Engineer: What surface of the target does this nanobody cover?

Analyst: The target is HopI1, a type III effector from Pseudomonas. The modelled site spans several helices and adjoining loops, with a mix of charged, polar and hydrophobic side chains. All structures and binding changes here are computed from predicted interfaces, not measured.

Engineer: Here is the target sequence: MATDPSLQGGSMSRTGARDKARRQLTETLAVLTQAVSLLSKSRVVLKRSRSADAAECLAMIESFCCCPLPTQPNQHPDNLAVDRFATAMKTKLAEGRAKGRDGWGKPWVEDEQLAEQLVKHLPKGNPGNFEDIANFAMMLHQRGAHPNELTLAYNAIQRNPDQ

And the starting nanobody: EVQLVESGGGVVQPGGSLRLSCAASGFTISDVNMYWYRQAAGIERELIASIRKRGKTNYVDSVKGRFTISRDNSENTMYLQMNSLRAEDTGLYYCASVLLSDDDPYGWWRYWGQGTLVTVSS

Structure prediction before any mutation:
Amino acid sequence: MATDPSLQGGSMSRTGARDKARRQLTETLAVLTQAVSLLSKSRVVLKRSRSADAAECLAMIESFCCCPLPTQPNQHPDNLAVDRFATAMKTKLAEGRAKGRDGWGKPWVEDEQLAEQLVKHLPKGNPGNFEDIANFAMMLHQRGAHPNELTLAYNAIQRNPDQ
Amino acid sequence: EVQLVESGGGVVQPGGSLRLSCAASGFTISDVNMYWYRQAAGIERELIASIRKRGKTNYVDSVKGRFTISRDNSENTMYLQMNSLRAEDTGLYYCASVLLSDDDPYGWWRYWGQGTLVTVSS
Repeated sequence: MATDPSLQGGSMSRTGARDKARRQLTETLAVLTQAVSLLSKSRVVLKRSRSADAAECLAMIESFCCCPLPTQPNQHPDNLAVDRFATAMKTKLAEGRAKGRDGWGKPWVEDEQLAEQLVKHLPKGNPGNFEDIANFAMMLHQRGAHPNELTLAYNAIQRNPDQ
Repeated sequence: EVQLVESGGGVVQPGGSLRLSCAASGFTISDVNMYWYRQAAGIERELIASIRKRGKTNYVDSVKGRFTISRDNSENTMYLQMNSLRAEDTGLYYCASVLLSDDDPYGWWRYWGQGTLVTVSS
């Protein structure tokens, strides 16, 4: 890139970057359209096959094609931040499932227990603690817990902090 | 190893009383919530009584006023005092505990005893 502002090295400018990004997006969408068409045609051929490999492949394609398409992307920065954090929350939950830990939705888990875990996590300060706190809040919300459960848990832990 | 062992079941006439015990090992019962379930023939286990680690007790309507859950922390043992027994109280009685596994904040486990049989018959 030349140091002279009149040289076009600096004119690989924001306008040029936007045009390149737009072209790359258009090319990517075209490739995805072709890929979807090929998958649709492959389903037809695989349905006629009796082989176990073809049946397995067909099941994978049908599972992919039956996934709901995402809604139109959210453009506001707040919503993008929420979406990124939701991905981090899901990663933490998946780590628990890989260890065989997936019991928070069972009726024998009580809202009080989830609330106590949330409160106990507030002072930990370790990596992933934001995601843990948020996941406990999500669990309580999903179960229809009253937010006063957190007040009760906080007060109980202050009276007996060793527990 | 976490273990729960129920005892005290037996045959009793209607109107009689029994006291069930649940001896716990591998954990401290005062640190967790503890539960009594019962299972009549052909039915899923149902919760009938609970005692929270901080002492609050809850009962289903069908046993309220007749059954009392309690614990002795020095013996690490939970009890169910059953009075005014009825034929419909016949079944297997299980104690249960819900423990959080070591370092996994999402690891919730329910542990069961093997059960003790209560038969209420003339």

Numbering is sequential along each chain, with no antibody scheme. The first mutant has asparagine in place of Arg52 in CDR2, plus threonine in place of Asp104, isoleucine in place of Trp108 and alanine in place of Trp109 in CDR3. How does it fare?

Analyst: Each mutant is compared with the parent sequence, the best design so far. The starting one has no reliable placement on the target, so its contacts are unknown. This mutant ranks lower. It cannot be placed either, so no contact explains the drop.

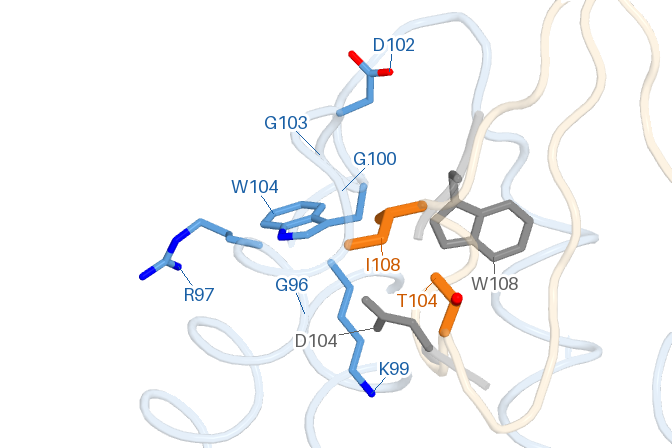
Isoleucine in place of Trp108 and threonine in place of Asp104, with old side chains gray, new ones orange and target residues, including Lys99 and Trp104, blue. The close-ups each come from a single predicted structure, whose polar contacts are dashed; the text goes by what most predictions agree on, which may be fewer bonds.

Engineer: What about methionine in place of Pro105, in CDR3?

Analyst: The proline's partners are unknown. Predicted affinity stays about level, the pose remains uncertain, and the substitution is not kept.

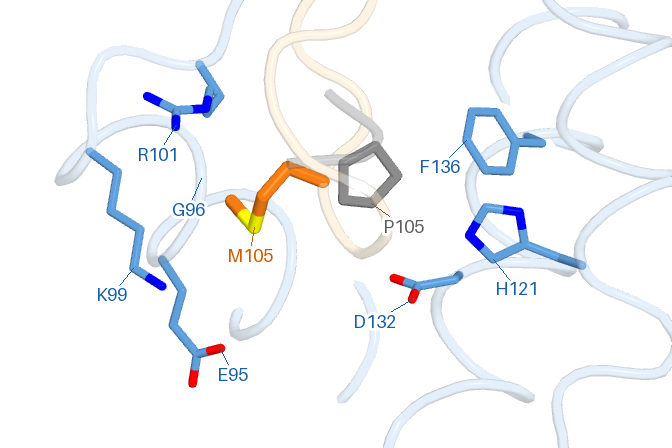
Methionine in place of Pro105, with target Lys99, His121 and Phe136.

Engineer: And tyrosine in place of Trp108?

Analyst: Again there are no dependable contacts to start from. The calculation is essentially indifferent. Exchanging aromatic rings settles no pose, and tryptophan stays.

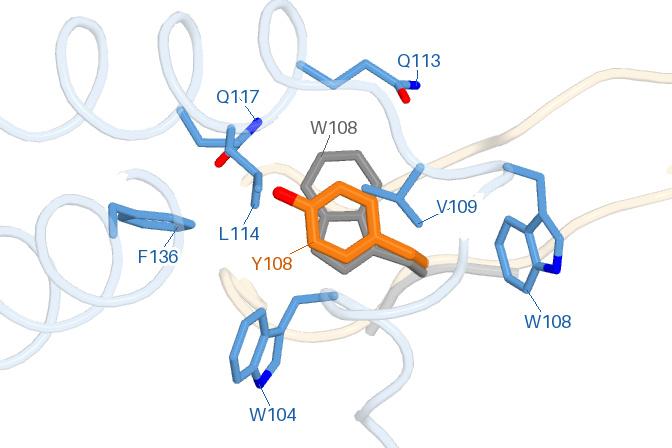
Tyrosine in place of Trp108, with target Trp104, Val109 and Gln113.

Engineer: Suppose CDR2 takes serine in place of Lys53 and leucine in place of Arg54, while CDR3 takes glutamine in place of Gly107 and phenylalanine in place of Trp108.

Analyst: None of the old residues has a known partner. The mutant ranks about the same and still lacks a trustworthy pose, so the parent sequence stands.

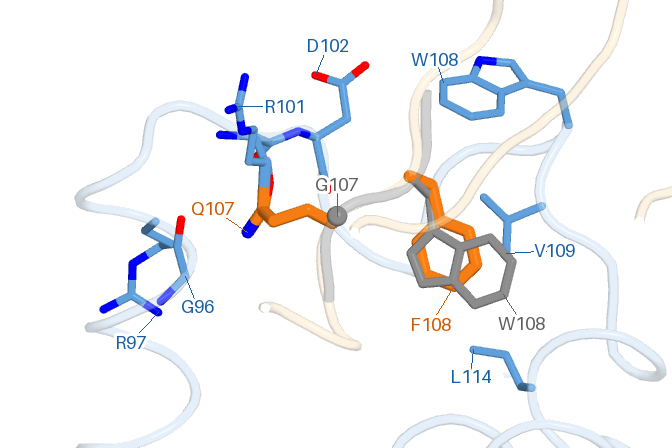
Phenylalanine in place of Trp108 and glutamine in place of Gly107, with target Arg101, Asp102 and Trp108.

Engineer: What does tyrosine in place of Ser101 do?

Analyst: This CDR3 serine has no assignable contacts. The mutant ranks higher and becomes the parent sequence. The complex now has a credible pose, with the tyrosine against target Arg101. Aromatic rings pair well with arginine's flat, charged end, which may help anchor the loop.

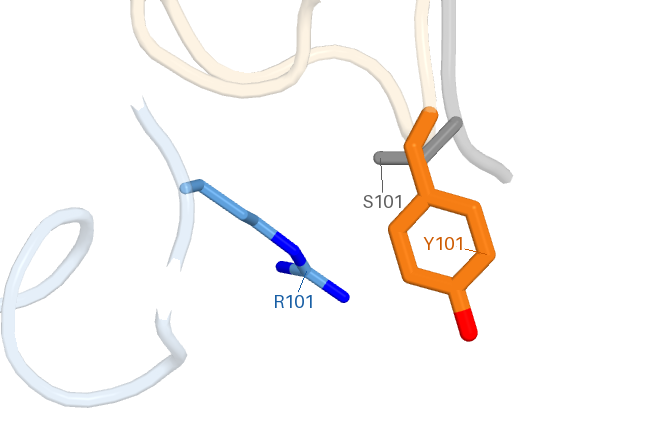
Tyrosine in place of Ser101, with target Arg101.

Engineer: How about histidine in place of Tyr106, further along CDR3?

Analyst: The tyrosine rests on target Lys92 and Leu93, and its backbone hydrogen-bonds to that of target Asp102. Predicted affinity rises, so histidine is carried forward. It keeps the backbone bond, touches target Leu93, Arg97, Asp102 and Trp104, and hydrogen-bonds to the backbone of target Arg101. Elsewhere, binder Val98 meets target Gln113, while binder Asn33 loses a hydrogen bond to target Glu110. The smaller polar ring seems to fit the target loop more closely in this setting.

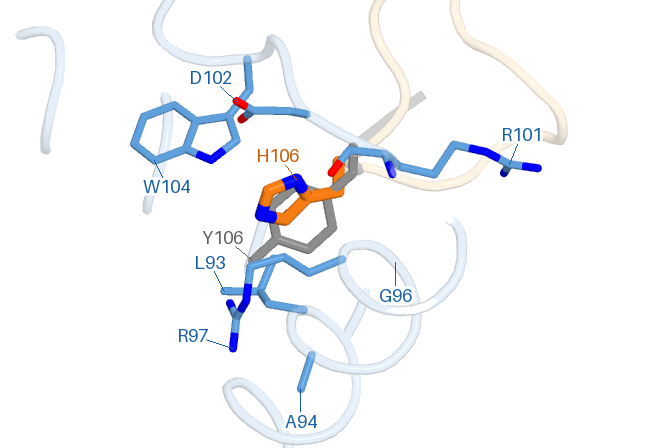
Histidine in place of Tyr106, with target Leu93, Arg97, Asp102 and Trp104.

Engineer: Take serine in place of Arg54, arginine in place of Tyr101, glutamate in place of Asp102 and glycine in place of Asp103.

Analyst: Binder Arg54 forms a salt bridge with target Glu116 and touches target Ala156. Binder Tyr101 and Asp102 engage target Arg101, and binder Asp103 pairs with target Lys124. The calculation strongly disfavors this set, and it is dropped. The pose becomes unreliable. Lost charge pairs and an arginine facing an arginine are plausible causes, though none is isolated.

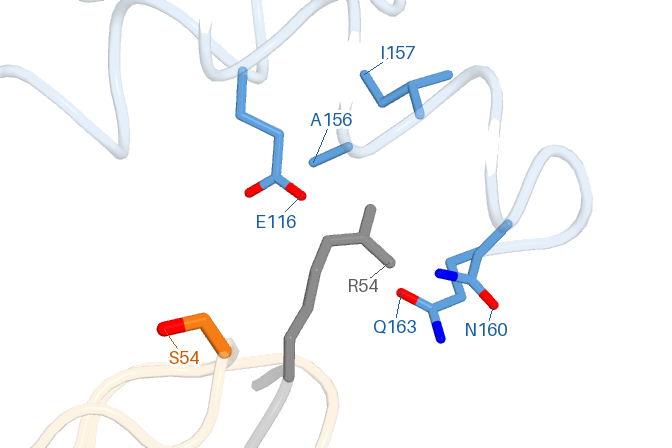
Serine in place of Arg54, with target Glu116, Ala156 and Asn160.

Engineer: What of arginine in place of Asn33, tyrosine in place of Arg54, histidine in place of Leu100 and tyrosine in place of Arg110?

Analyst: Asn33, in CDR1, hydrogen-bonds to target Glu112, and Arg54 meets target Glu116 and Ala156. In CDR3, Leu100 lies against target Gln117 and Arg110 against target Trp108. Predicted affinity falls sharply, leaving the parent sequence unchanged. No dependable pose remains, and with all three loops altered, no single substitution can be blamed.

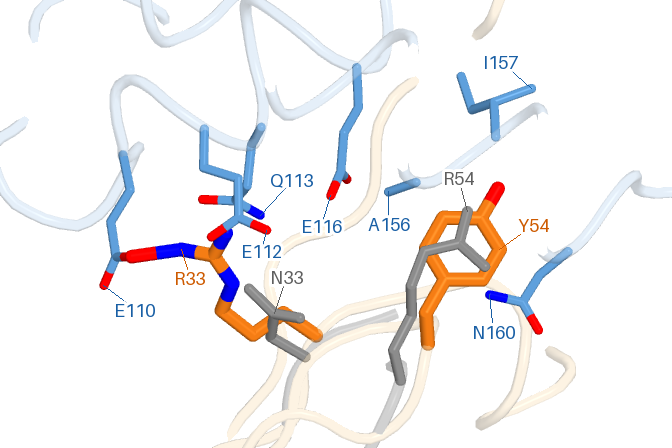
Tyrosine in place of Arg54 and arginine in place of Asn33, with target Glu110, Glu112 and Glu116.

Engineer: And phenylalanine in place of Trp108, on its own?

Analyst: The binder's tryptophan touches target Gly103, Trp104, Val109, Gln113, Leu114 and Gln117, and bonds backbone to backbone with target Asp102. The mutant ranks far lower and is set aside. Phenylalanine loses that bond and the contacts with Gly103 and Gln117, although binder Asn33 regains its bond to target Glu110. The larger ring probably holds the loop in register. The earlier neutral results with smaller rings come from a parent sequence with no settled pose to lose.

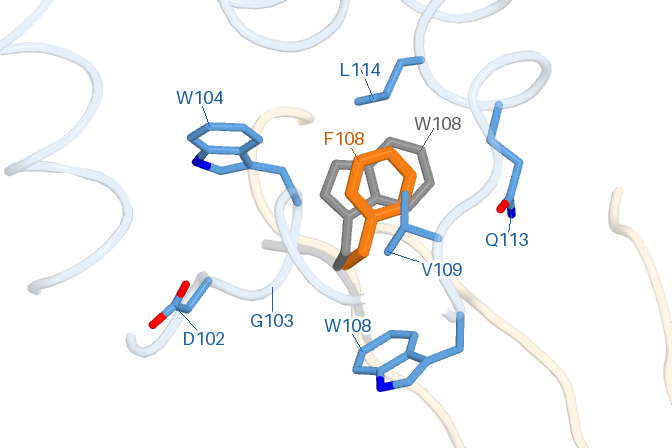
Phenylalanine in place of Trp108, with target Gly103, Trp104, Val109 and Leu114.

Engineer: In CDR2, what follows from histidine in place of Arg52?

Analyst: The arginine forms salt bridges with target Glu110 and Glu112. Replacing it is expected to hurt, so it stays. Histidine touches and hydrogen-bonds to Glu112 only. Binder Asp103 gains a backbone hydrogen bond to target His121, while binder Val98 loses its packing against target Gln113. A short, mostly neutral ring is probably a poor match for neighboring acids.

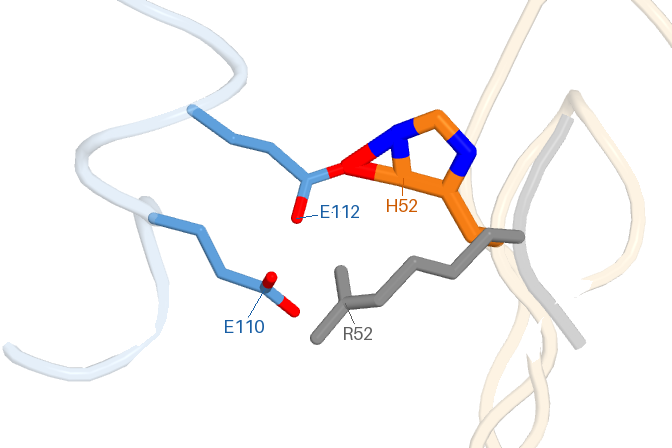
Histidine in place of Arg52, with target Glu110 and Glu112.

Engineer: What about glycine in place of Arg110?

Analyst: That arginine lies against target Trp108. Predicted affinity falls steeply, and the parent sequence is retained. The nanobody can no longer be placed with confidence. Glycine leaves nothing to cover the target's ring and may also loosen CDR3.

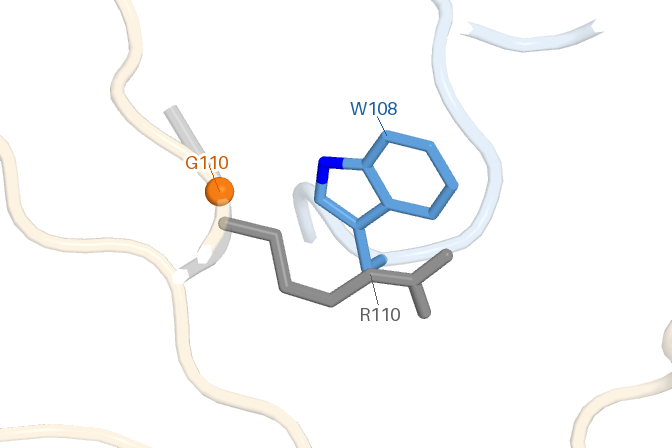
Glycine in place of Arg110, with target Trp108.

Engineer: And arginine in place of Lys53?

Analyst: The lysine pairs with target Glu116, sits near the like charge of target Lys120, and touches target Gln163, hydrogen-bonding to its backbone. The substitution is disfavored by the calculation and not kept. Arginine holds Glu116 but loses Gln163, while binder Asp103 gains a backbone bond to target His121. Since charge is conserved, side-chain shape likely matters here.

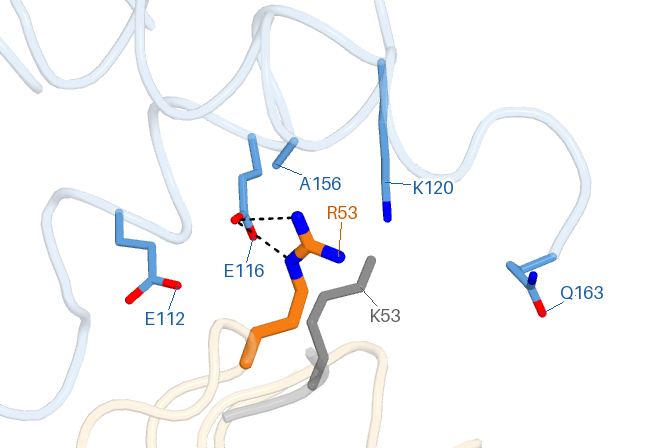
Arginine in place of Lys53, with target Glu116, Lys120 and Gln163.

Engineer: How does glutamine in place of Val98 fare?

Analyst: This valine, early in CDR3, touches target Trp108 and Gln113, with a backbone hydrogen bond to the latter. The mutant ranks much lower, so valine remains. The pose is now uncertain, perhaps because a longer polar side chain fits badly where a compact hydrophobic one meets the target's tryptophan.

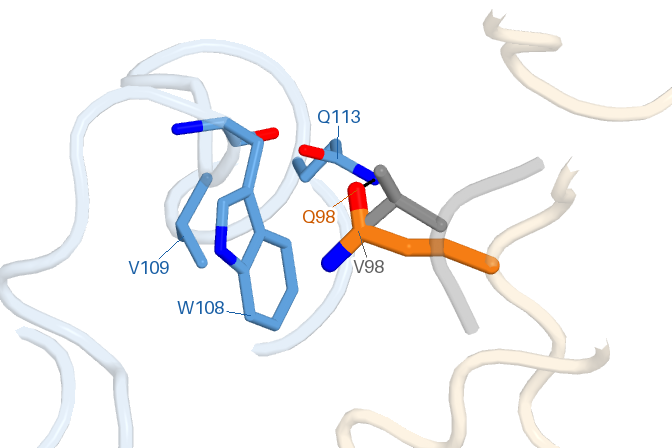
Glutamine in place of Val98, with target Trp108, Val109 and Gln113.

Engineer: Consider tyrosine in place of Arg54, arginine in place of Lys56, tyrosine in place of His106 and threonine in place of Trp109.

Analyst: Arg54 pairs with target Glu116 and touches target Ala156, while Lys56, also in CDR2, has no steady partner. His106 sits among target Leu93, Arg97, Arg101, Asp102 and Trp104, and Trp109 only grazes target Gly100, Arg101 and Trp108. The calculation strongly favors this mutant, and all four substitutions enter the parent sequence.

Tyr54 hydrogen-bonds to target Glu116 and lies across target Ala156, Asn160 and Gln163. Tyr106 contacts target Leu93, Gly96, Arg97, Gly103 and Trp104, hydrogen-bonding to that tryptophan. Arg56 has no steady contact, and Thr109 only brushes the target. Binder Asp102 and Asp104 gain salt bridges to target Lys99, with Asp104 leaving target Arg101. Binder Pro105 trades target Asp132 for Leu93, and binder Val98 no longer packs against target Gln113.

Broader CDR2 packing and a reseated CDR3 may explain the gain, but no substitution can take sole credit. Histidine outranks tyrosine at 106 in the earlier comparison, so either that preference depends on its neighbors or the other changes outweigh it.

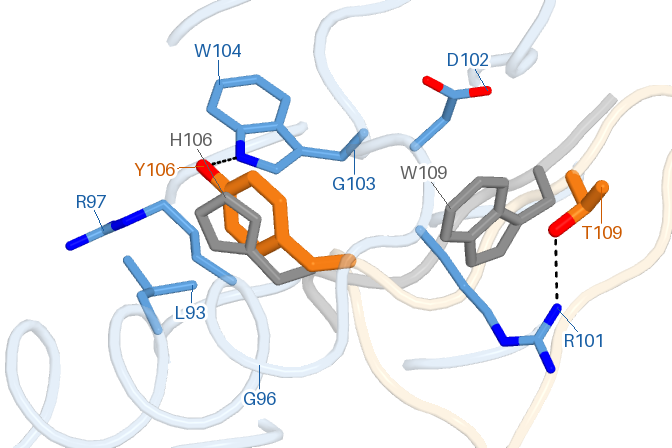
Tyrosine in place of His106 and threonine in place of Trp109, with target Leu93, Arg97, Arg101 and Trp104.

Engineer: What does tyrosine in place of Gly107 do?

Analyst: The glycine only skims target Arg101 and Asp102. The substitution is expected to hurt badly and is left out. The new ring touches target Gly96, Arg101 and Asp102, and binder Tyr106 reaches target Asp132 and Asn135. However, binder Asp102 and Asp103 lose their salt bridges to target Lys99 and Lys124, and binder Pro105 leaves target Leu93. The added bulk apparently shifts the loop, costing more than the new contacts repay.

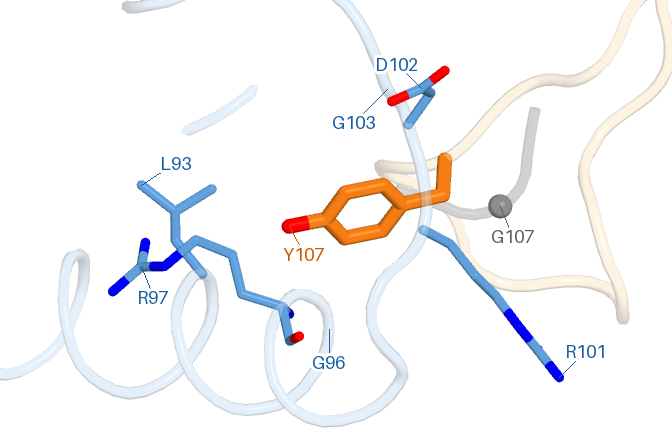
Tyrosine in place of Gly107, with target Gly96, Arg101 and Asp102.

Engineer: Suppose we have threonine in place of Tyr35, glutamate in place of Asp103, tryptophan in place of Tyr106 and glutamine in place of Arg110.

Analyst: Tyr35, in CDR1, touches and hydrogen-bonds to target Glu110. Asp103 pairs with target Lys124, Tyr106 nestles by target Leu93 and Trp104, and Arg110 covers target Trp108. This ranks far below the parent sequence, which stands. No reliable pose emerges, so crowding at 106 or lost contacts elsewhere are only guesses.

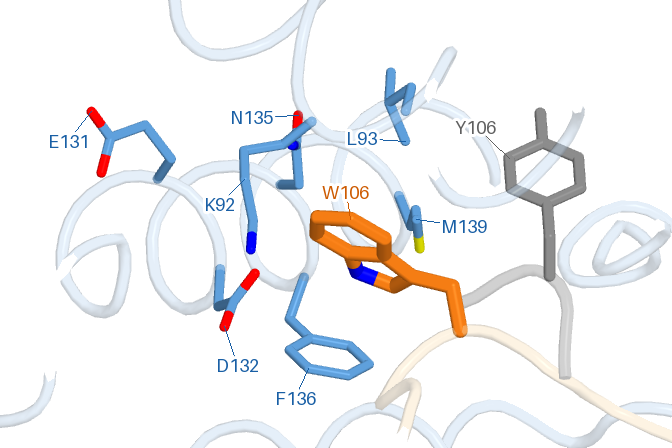
Tryptophan in place of Tyr106, with target Leu93, Asp132 and Phe136.

Engineer: How about leucine in place of Tyr54, glycine in place of Tyr101, serine in place of Thr109 and glutamine in place of Arg110?

Analyst: Tyr54 spans target Glu116, Ala156, Asn160 and Gln163. Tyr101 rests on target Arg101 and Arg110 on target Trp108, while Thr109 brushes both of those target residues. Predicted affinity falls a long way, and nothing is carried forward. The placement is uncertain, possibly because several ring contacts disappear together.

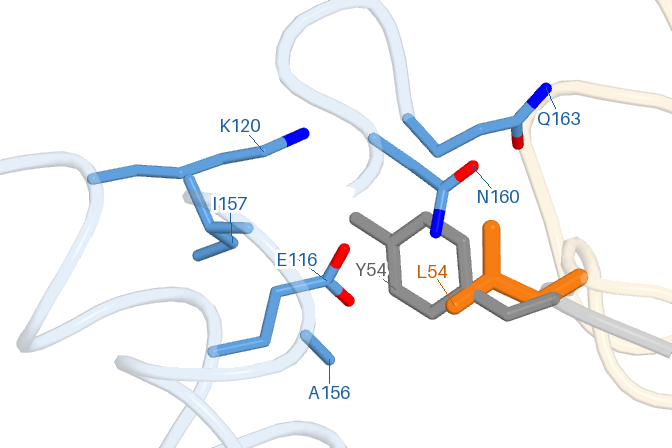
Leucine in place of Tyr54, with target Glu116, Ala156, Asn160 and Gln163.

Engineer: And arginine in place of Asn33, glutamine in place of Asp104, aspartate in place of Tyr106 and histidine in place of Trp108?

Analyst: Asn33 now only grazes target Glu110, Glu112 and Gln113. Asp104 pairs with target Lys99, and the binder's Tyr106 and Trp108 both press on the loop around target Gly103. The calculation heavily disfavors the mutant, and it is discarded. It has no credible pose, plausibly because large rings and a charge pair are removed at once.

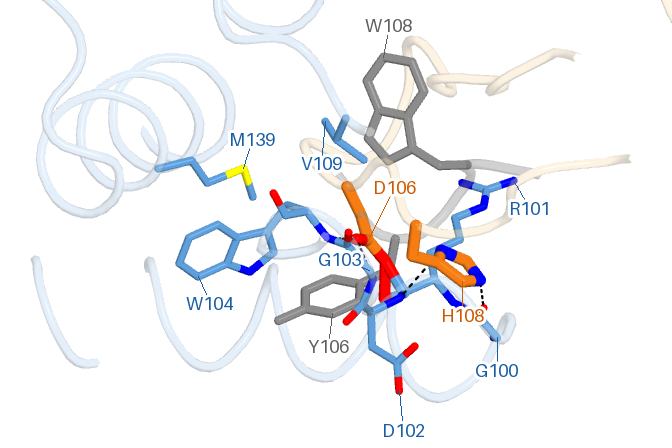
Aspartate in place of Tyr106 and histidine in place of Trp108, with target Asp102, Gly103 and Trp104.

Engineer: Which design ranks highest overall?

Analyst: It has tyrosine in place of Arg54, arginine in place of Lys56, tyrosine in place of Ser101 and threonine in place of Trp109, with position 106 back at its original tyrosine. It ranks far above the start, with a confidently predicted interface.

Its sequence is: EVQLVESGGGVVQPGGSLRLSCAASGFTISDVNMYWYRQAAGIERELIASIRKYGRTNYVDSVKGRFTISRDNSENTMYLQMNSLRAEDTGLYYCASVLLYDDDPYGWTRYWGQGTLVTVSS

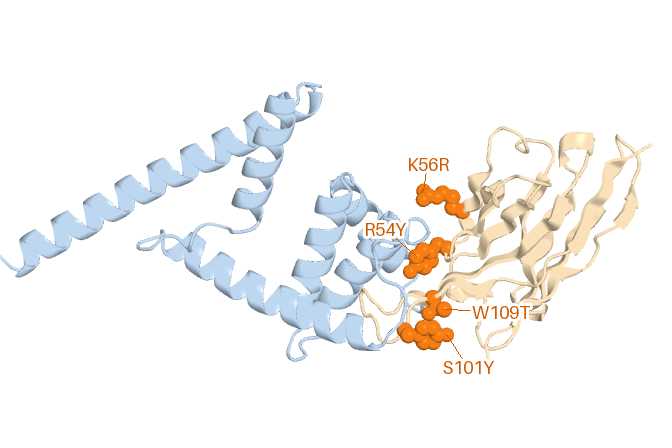
The whole final complex, with the target pale blue, the binder pale orange and side chains that differ from the start as orange spheres.

Engineer: So what does this target want from a binder?

Analyst: The predictions favor a CDR3 that lays rings against the target's helices and loop: Tyr101 on target Arg101, Pro105 among target Leu93, Trp104, Phe136 and Met139, Tyr106 beside target Trp104, and a full-sized tryptophan at 108, bonded through its backbone to target Asp102. Compact Val98 and long Arg110 cover target Trp108, and Leu100 meets target Gln117. Aspartates at 102 to 104 complement target Lys99 and Lys124.

In the other loops, the predictions favor cations and hydrogen-bond donors facing the target's acids: Tyr35 at target Glu110, Arg52 at target Glu110 and Glu112, and Lys53 and Tyr54 at target Glu116. Some of these roles rest on modelled contacts or grouped substitutions alone. The clearest warnings come from single substitutions, where the calculation disfavors a bulky ring at binder position 107, a smaller ring at 108, glutamine at 98, glycine at 110, histidine at 52 and even arginine at 53.